A glutamate on a target loop, just past a short strand and near a largely hydrophobic helix face, is the landmark of this site. The target is a group I intron-associated PD-(D/E)XK endonuclease from Caldifermentibacillus hisashii, and the binder is a nanobody. Every structure and binding outcome here is computed, not measured.

Target sequence: MANEAITKGRHAELIAITALLANGWTVMEPTAPDVYDLGITRPGSTEFRRVQVKMARLRHKDGTDWVVVNGTRNNGEYYGTDEIDYFIGVHDGVAYMFKNRGLSEYWCKPSELDERWTRLDASITNLSEAI

Starting nanobody: QVQLQESGGGLVQAGGSLRLSCAASGSTSKITSMGWYRQAPGKLRELVAAITDKGHEFYADSVKGRFTISRDNAKNTVYLQMNSLKAEDTAVYYCNAVRRSGLEFYNYWGQGTQVTVSS

In silico complex, binder last:
């Protein structure tokens, strides 16, 4: 029904799931609605990490383009660092992972994405070795 | 437990068209999405297009308006119609499927099919 918002959210989740799996993560969904979208872990690890996936937006400010990931839920509250561990921002079809620092927004210049955030590239080699 | 078989690649002149196919077999009942990635020599693998089990379509900006993804759920087959091909579309195209089992997701990849666009 309100398909554009749902489609964009599912688009971002699909890209994030694919990228996480390609990078050797086990990816899980919560069985009931929760503060995080995905749970992730490495094979052989007991460490569970909670991930919120967001479609990044391009903002133009003071003559400069910025990639912006919103760090708040629908009610405007921040995601607590005790609630989720990482954000994945999806920009231009690419998933970038970074730690939750309890901020309302995360801003990064497009030219600095690979330096400041962790790019999750798809790779067949990682899947072969993980198995 | 999912096997993916791509077909339809080849050599084509710029401005031409190709249609790629990818048939999934094995444990296909919980495939949540299928799609296409591509990788040119010396470049990172990038998303081209994907389609979910509910029919939602996604396209990289570089192919919007030129490529169309579609899915035949009865055959567990995804298609990529590539029109107005450009030299920059030259790459190995990989079929991808994401399968859900219980609470977990699994990726499956085909072996890839070469698409070469000549000037």
């Amino acid at each position: 029904m309100a398909n554009e918002a749902i489609t964009k959210g599912r688009h971002a989740e699909l890209i994030a799931i694919t990228a996480l799996l390609a990078n050797g993560w086990t990816v899980m969904e919560p069985t009931a609605p929760d503060v995080y979208d995905l749970g992730i872990t490495r094979p052989g690890s007991t460490e569970f990490r909670r991930v919120q996936v967001k479609m990044a937006r391009l903002r133009h400010k003071d003559g400069t383009d910025w990639v912006v990931v919103n760090g708040t839920r629908n009610n405007g509250e921040y995601y607590g660092t005790d609630e989720i561990d990482y954000f994945i921002g999806v920009h231009d079809g690419v998933a970038y992972m970074f730690k939750n620092r309890g901020l309302s927004e995360y801003w990064c210049k497009p030219s600095e994405l690979d330096e400041r955030w962790t790019r999750l590239d798809a790779s067949i080699t990682n899947l072969s070795e993980a198995i | 437990q999912v096997q993916l078989q791509e077909s339809g690649g080849g050599l084509v002149q710029a401005g031409g068209s190709l249609r790629l196919s990818c048939a999934a077999s094995g444990s296909t009942s919980k495939i949540t999405s299928m799609g296409w990635y591509r990788q040119a020599p010396g470049k990172l693998r990038e998303l081209v297009a994907a389609i979910t089990d509910k029919g939602h379509e996604f396209y990289a900006d570089s192919v919007k308006g030129r490529f169309t993804i579609s899915r035949d759920n009865a055959k567990n087959t995804v298609y990529l119609q590539m029109n107005s091909l450009k030299a920059e579309d030259t790459a190995v195209y990989y079929c991808n499927a994401v399968r859900r089992s219980g609470l977990e997701f699994y990726n499956y990849w085909g072996q890839g099919t070469q698409v070469t666009v000549s000037s």

Numbering runs sequentially along each chain, without an antibody scheme. That glutamate, Glu29, forms a salt bridge with Arg100 in the binder's third binding loop, CDR3, which also runs along target Thr26 to Met28. The binder's CDR2 meets the target helix at Arg10 and His11, while its framework covers target Ile15, Thr18 and Ala122. Each variant is compared with the working design, the best so far.

## Position 103

What does Leu103Thr, a smaller, polar side chain in CDR3, do?

Result: Predicted affinity is essentially unchanged, and Leu103 stays. Both residues rest against target Thr31 and share a main-chain hydrogen bond with target Glu29, a bond that needs no particular side chain.

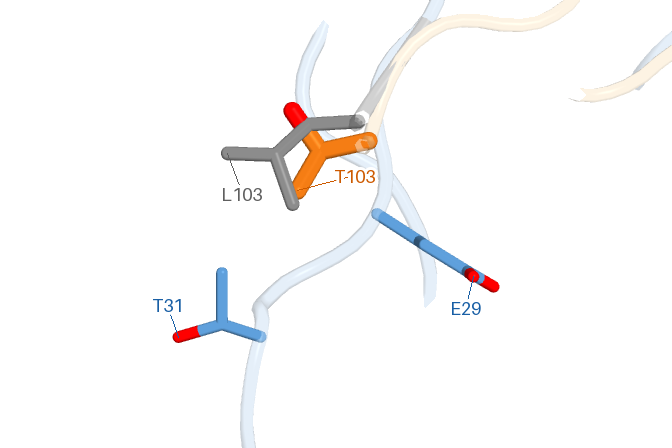
Leu103Thr beside target Glu29 and Thr31, with the old side chain gray, the new one orange and target residues blue. Here and below, any dashes link polar atoms that lie close in one sampled model; the discussion ignores those that don't recur across predictions.

## Positions 103 and 107

How does Leu103Val + Asn107Leu fare in CDR3?

Result: Predicted affinity rises sharply, and this becomes the working design. Val103 keeps the old contacts and adds target Met28. Leu107 gives up asparagine's hydrogen bond to the target's Thr18 backbone, but still lies against Thr18 and Leu21 and now reaches Ala22. Leucine plausibly suits this mostly nonpolar patch, though the two contributions cannot be separated.

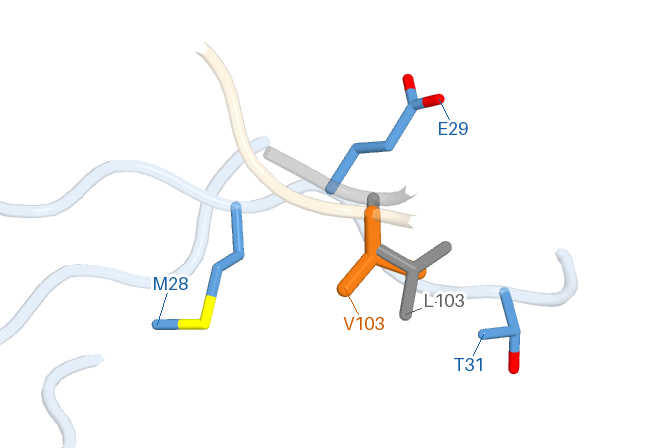
Leu103Val with target Met28, Glu29 and Thr31.

## Positions 104 and 105

What if Glu104Phe + Phe105Ala moves an aromatic ring one place along CDR3?

Result: The variant comes out behind in the prediction. Phe104 touches target Thr26 and Met28, just as glutamate does. Ala105 keeps the main-chain bond to target Val27 but loses the ring's packing against Ile17, Val27, Met28 and Glu29. A ring next door apparently cannot compensate.

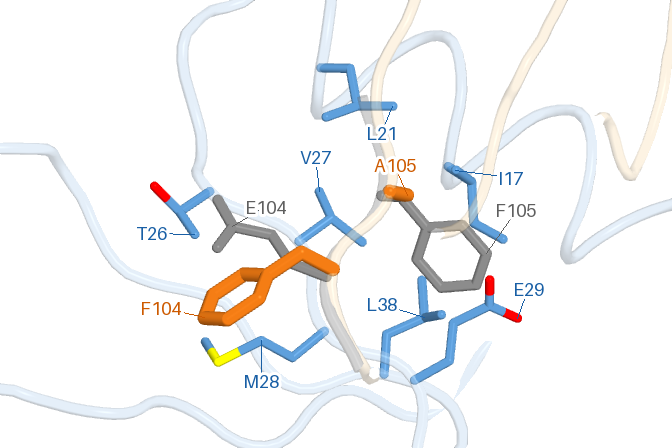
Glu104Phe + Phe105Ala with target Ile17 and Thr26 to Glu29.

## Positions 105 and 106

What follows from Phe105Gly + Tyr106Asn?

Result: The calculation strongly disfavors the pair and cannot place the binder reliably. Glycine removes the ring lying between the target's helix and strand, while asparagine replaces a tyrosine that only grazes target Leu21. Lost packing and a looser CDR3 are plausible causes.

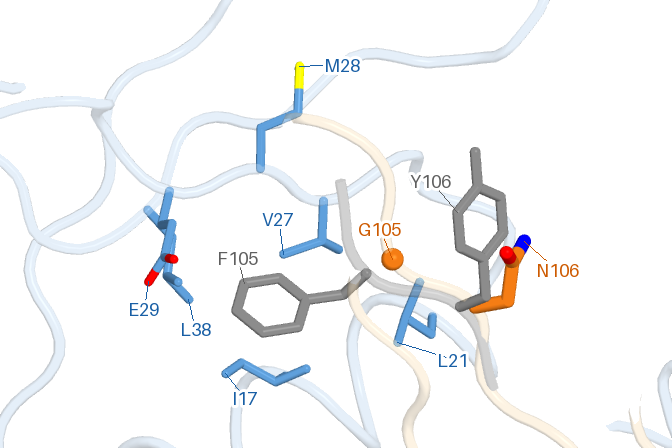
Phe105Gly + Tyr106Asn overlaid on the working design's pose, near target Ile17, Leu21 and Val27.

## Positions 58 and 105

How does Phe58Tyr + Phe105Met, which alters both CDR2 and CDR3, compare?

Result: The predicted effect is negative. Phe58 contacts target Arg10, His11 and Leu14, whereas Tyr58 retains only His11. Met105 keeps the main-chain bond and touches target Ile17 and Glu29, but no longer packs against Val27 or Met28. Binder Glu104 also loses target Met28. A flexible chain may cover the strand less well than a ring, although either substitution could be responsible.

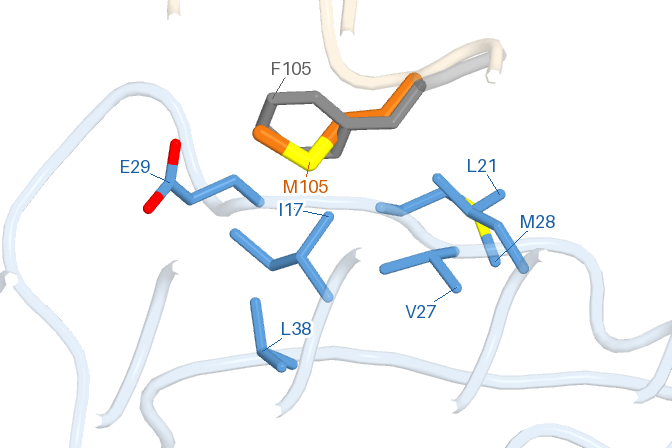
Phe105Met with target Ile17, Val27, Met28 and Glu29.

## Positions 58 and 105 again

And what of Phe58Met + Phe105Thr?

Result: Predicted affinity falls steeply, with no dependable bound arrangement to inspect. The rings facing target His11 and Ile17 disappear together, which probably removes support at both ends of the site.

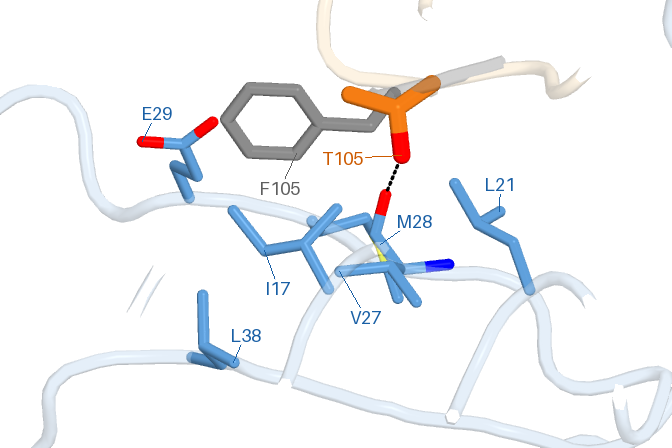
Phe105Thr with target Ile17, Val27, Met28 and Glu29.

## Position 104

Does Glu104Asp, the same charge on a shorter chain, make a difference?

Result: It is expected to reduce affinity. Glu104 lies against target Thr26 and Met28, while Asp104 merely brushes Val27 and Met28, suggesting that reach matters here. Elsewhere, binder Phe58 trades target Leu14 for Ile15.

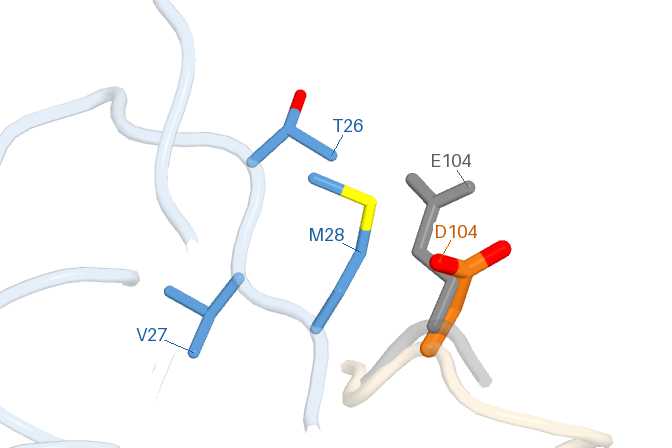
Glu104Asp with target Thr26, Val27 and Met28.

## Positions 58 and 100

What happens with Phe58Tyr + Arg100His?

Result: The prediction is about level, so the working design stands. His100 replaces the salt bridge to target Glu29 with a hydrogen bond. Tyr58 keeps target His11 and exchanges Arg10 and Leu14 for Ile15. Binder Ser33 gains target Leu14 and the binder's Glu57 backbone bonds to target His11, while binder Glu104 loses target Met28. Gains and losses may cancel.

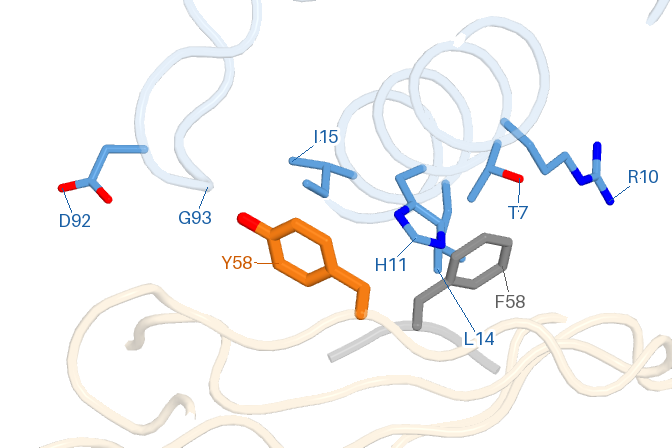
Phe58Tyr with target Arg10, His11, Leu14 and Ile15.

## Positions 58 and 98

What if the tyrosine has a different CDR3 partner, in Phe58Tyr + Val98Leu?

Result: The pair comes out ahead in the prediction and is carried forward. Val98 scarcely reaches target Ile17 and Thr18, but the longer Leu98 settles against Leu14 and Ile17. Tyr58 contacts target His11, Ile15 and Gly93 and hydrogen-bonds to the Gly93 backbone, while the binder's Asp61 backbone bonds to target Asp92. Together these gains seem to outweigh binder Phe105 losing target Met28 and binder Arg100 approaching the like-charged target Arg10.

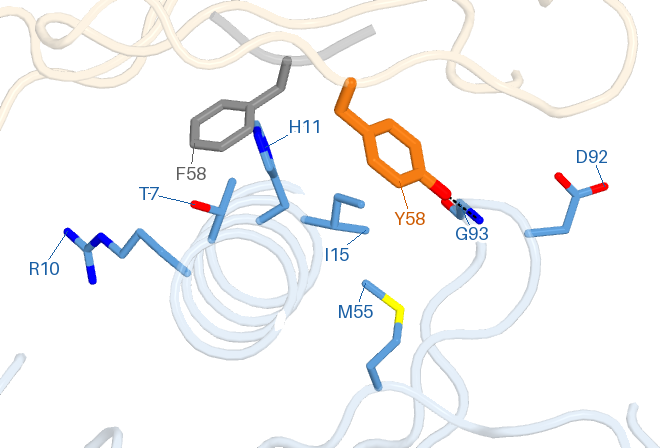
Phe58Tyr with target His11, Ile15, Asp92 and Gly93.

## Positions 98 and 108

Where does Leu98Thr + Tyr108Leu lead?

Result: The predicted effect is strongly negative. Thr98 loses the packing against target Leu14 and Ile17 and only skims the helix. The bonds to target Gly93 and Asp92 vanish too. Neither residue at binder position 108 holds a steady target contact, so the short, polar threonine is the likelier cause, though this pair cannot prove it.

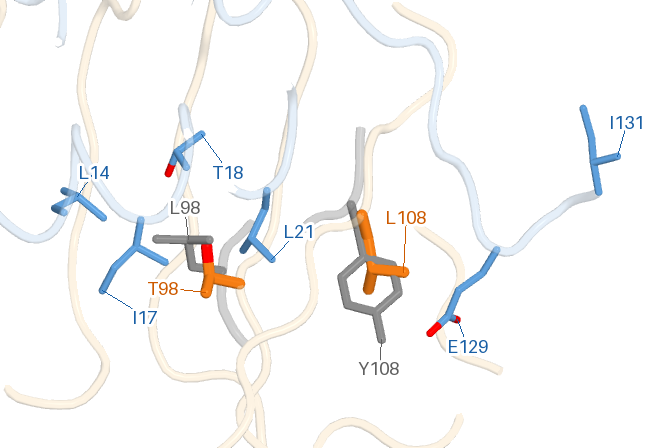
Leu98Thr + Tyr108Leu with target Leu14, Ile17, Thr18 and Leu21.

## Position 98

How about Leu98Phe, a larger hydrophobic residue?

Result: It lands far behind in the prediction, and no trustworthy pose emerges. The space by target Leu14 and Ile17 may accept leucine yet be too tight for a rigid ring.

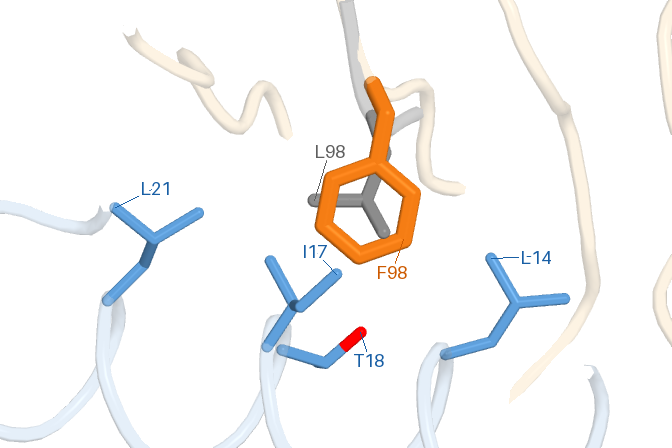
Leu98Phe with target Leu14, Ile17, Thr18 and Leu21.

## Position 107

What does Leu107Val do on the target helix?

Result: Predicted affinity falls. Leucine spans target Thr18, Leu21 and Ala22, whereas valine holds only Leu21, so hydrophobicity without length appears insufficient. Farther away, the bond to target Asp92 is lost.

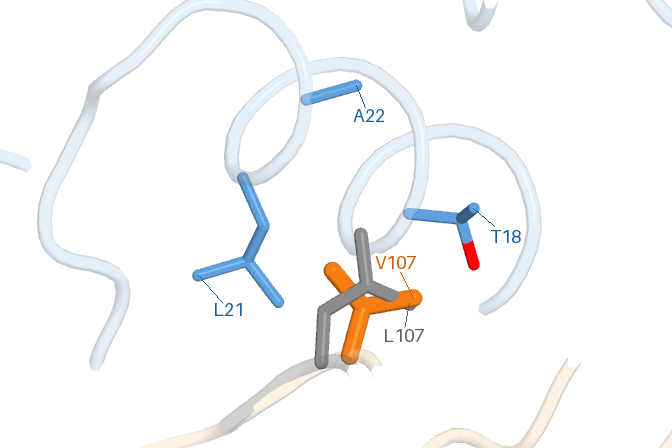
Leu107Val with target Thr18, Leu21 and Ala22.

## Positions 57 and 58

How does CDR2 respond to Glu57Thr + Tyr58Ser?

Result: The variant is disfavored by the calculation. Ser58 has a hydroxyl but presumably lacks the reach: it only grazes target His11, losing Ile15 and the Gly93 bond. Thr57 gives up glutamate's faint touch on target His11, and the bond to target Asp92 disappears.

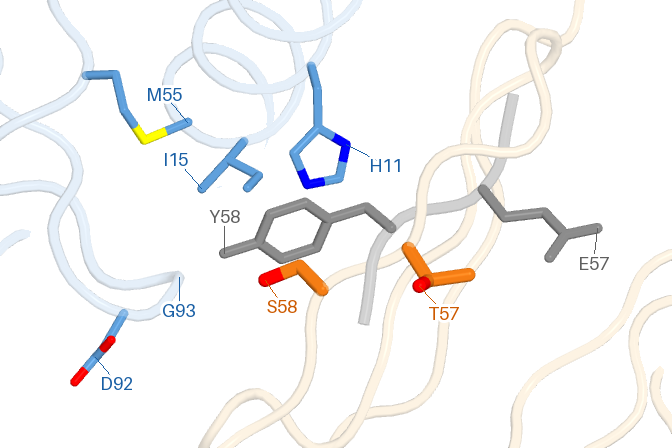
Glu57Thr + Tyr58Ser with target His11, Ile15, Asp92 and Gly93.

## Position 106

What is the effect of Tyr106Lys at the interface's edge?

Result: The substitution is expected to reduce affinity. Both side chains just brush target Leu21, so local contacts do not explain it. Binder Arg100 gains a bond to the target's Glu29 backbone while the bonds to target Gly93 and Asp92 are lost, perhaps reflecting a shifted pose.

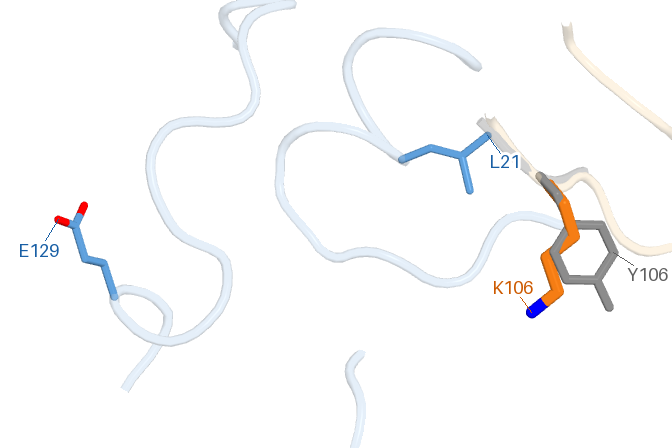
Tyr106Lys with target Leu21 and Glu129.

## Position 57

What does Glu57Pro do to CDR2?

Result: The predicted effect is positive, and proline is kept. Where Glu57 hardly meets target His11, Pro57 hydrogen-bonds to it through the backbone. Proline restricts main-chain motion and may hold its carbonyl in a suitable orientation. Binder Arg100 also gains a bond to the target's Glu29 backbone.

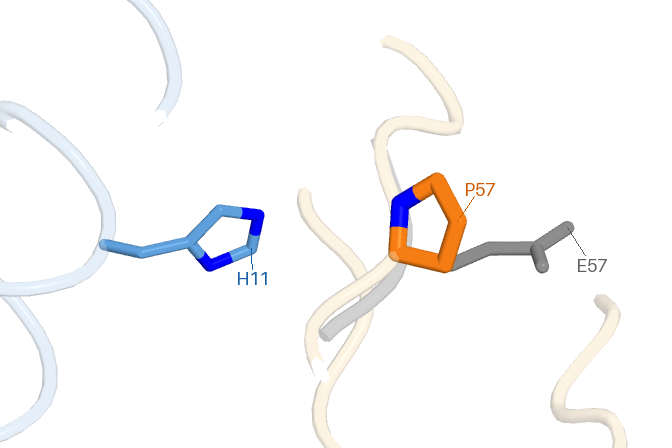
Glu57Pro with target His11.

## What the target wants

The best design overall carries Glu57Pro + Phe58Tyr + Val98Leu + Leu103Val + Asn107Leu. It comes out far ahead of the start in the prediction, with a confidently modelled interface.

Final nanobody: QVQLQESGGGLVQAGGSLRLSCAASGSTSKITSMGWYRQAPGKLRELVAAITDKGHPYYADSVKGRFTISRDNAKNTVYLQMNSLKAEDTAVYYCNALRRSGVEFYLYWGQGTQVTVSS

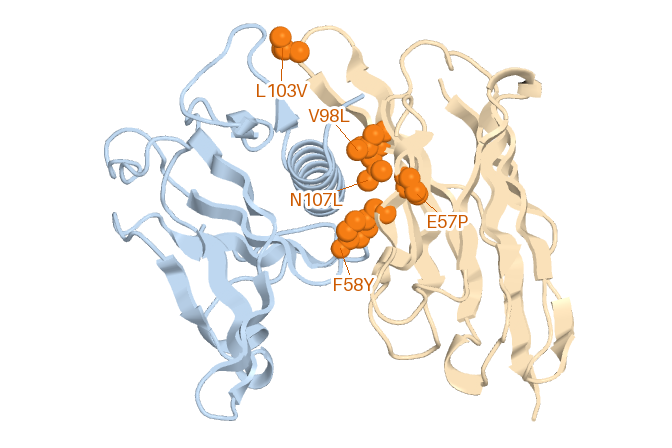
The whole final complex, with the target pale blue, the binder pale orange and side chains that differ from the start as orange spheres.

Along the target's helix, the predictions favor leucine at binder position 98, against target Leu14 and Ile17, and at 107, against target Thr18, Leu21 and Ala22. Along the strand and adjoining loop, they favor main-chain bonds from binder Val103 and Phe105 to target Glu29 and Val27, with the Phe105 ring packed between strand and helix and a long side chain, glutamate, at 104. Binder Arg100 pairs with target Glu29, though binder positions 100 and 103 appear to allow some variety.

In CDR2, the predictions favor Pro57 presenting its backbone to target His11, and Tyr58 packing on the helix while bonding to target Gly93. Framework residues Tyr37, Leu44, Arg45 and Leu47 extend the binder's footprint but remain untested.

The calculations argue against shortening binder residues 104 or 107, phenylalanine at 98 and lysine at 106. From paired substitutions only, they also disfavor threonine at 98 and removing the ring at 58 or 105. Overall, they favor side chains sized to the target's nonpolar patches, held in register by backbone hydrogen bonds.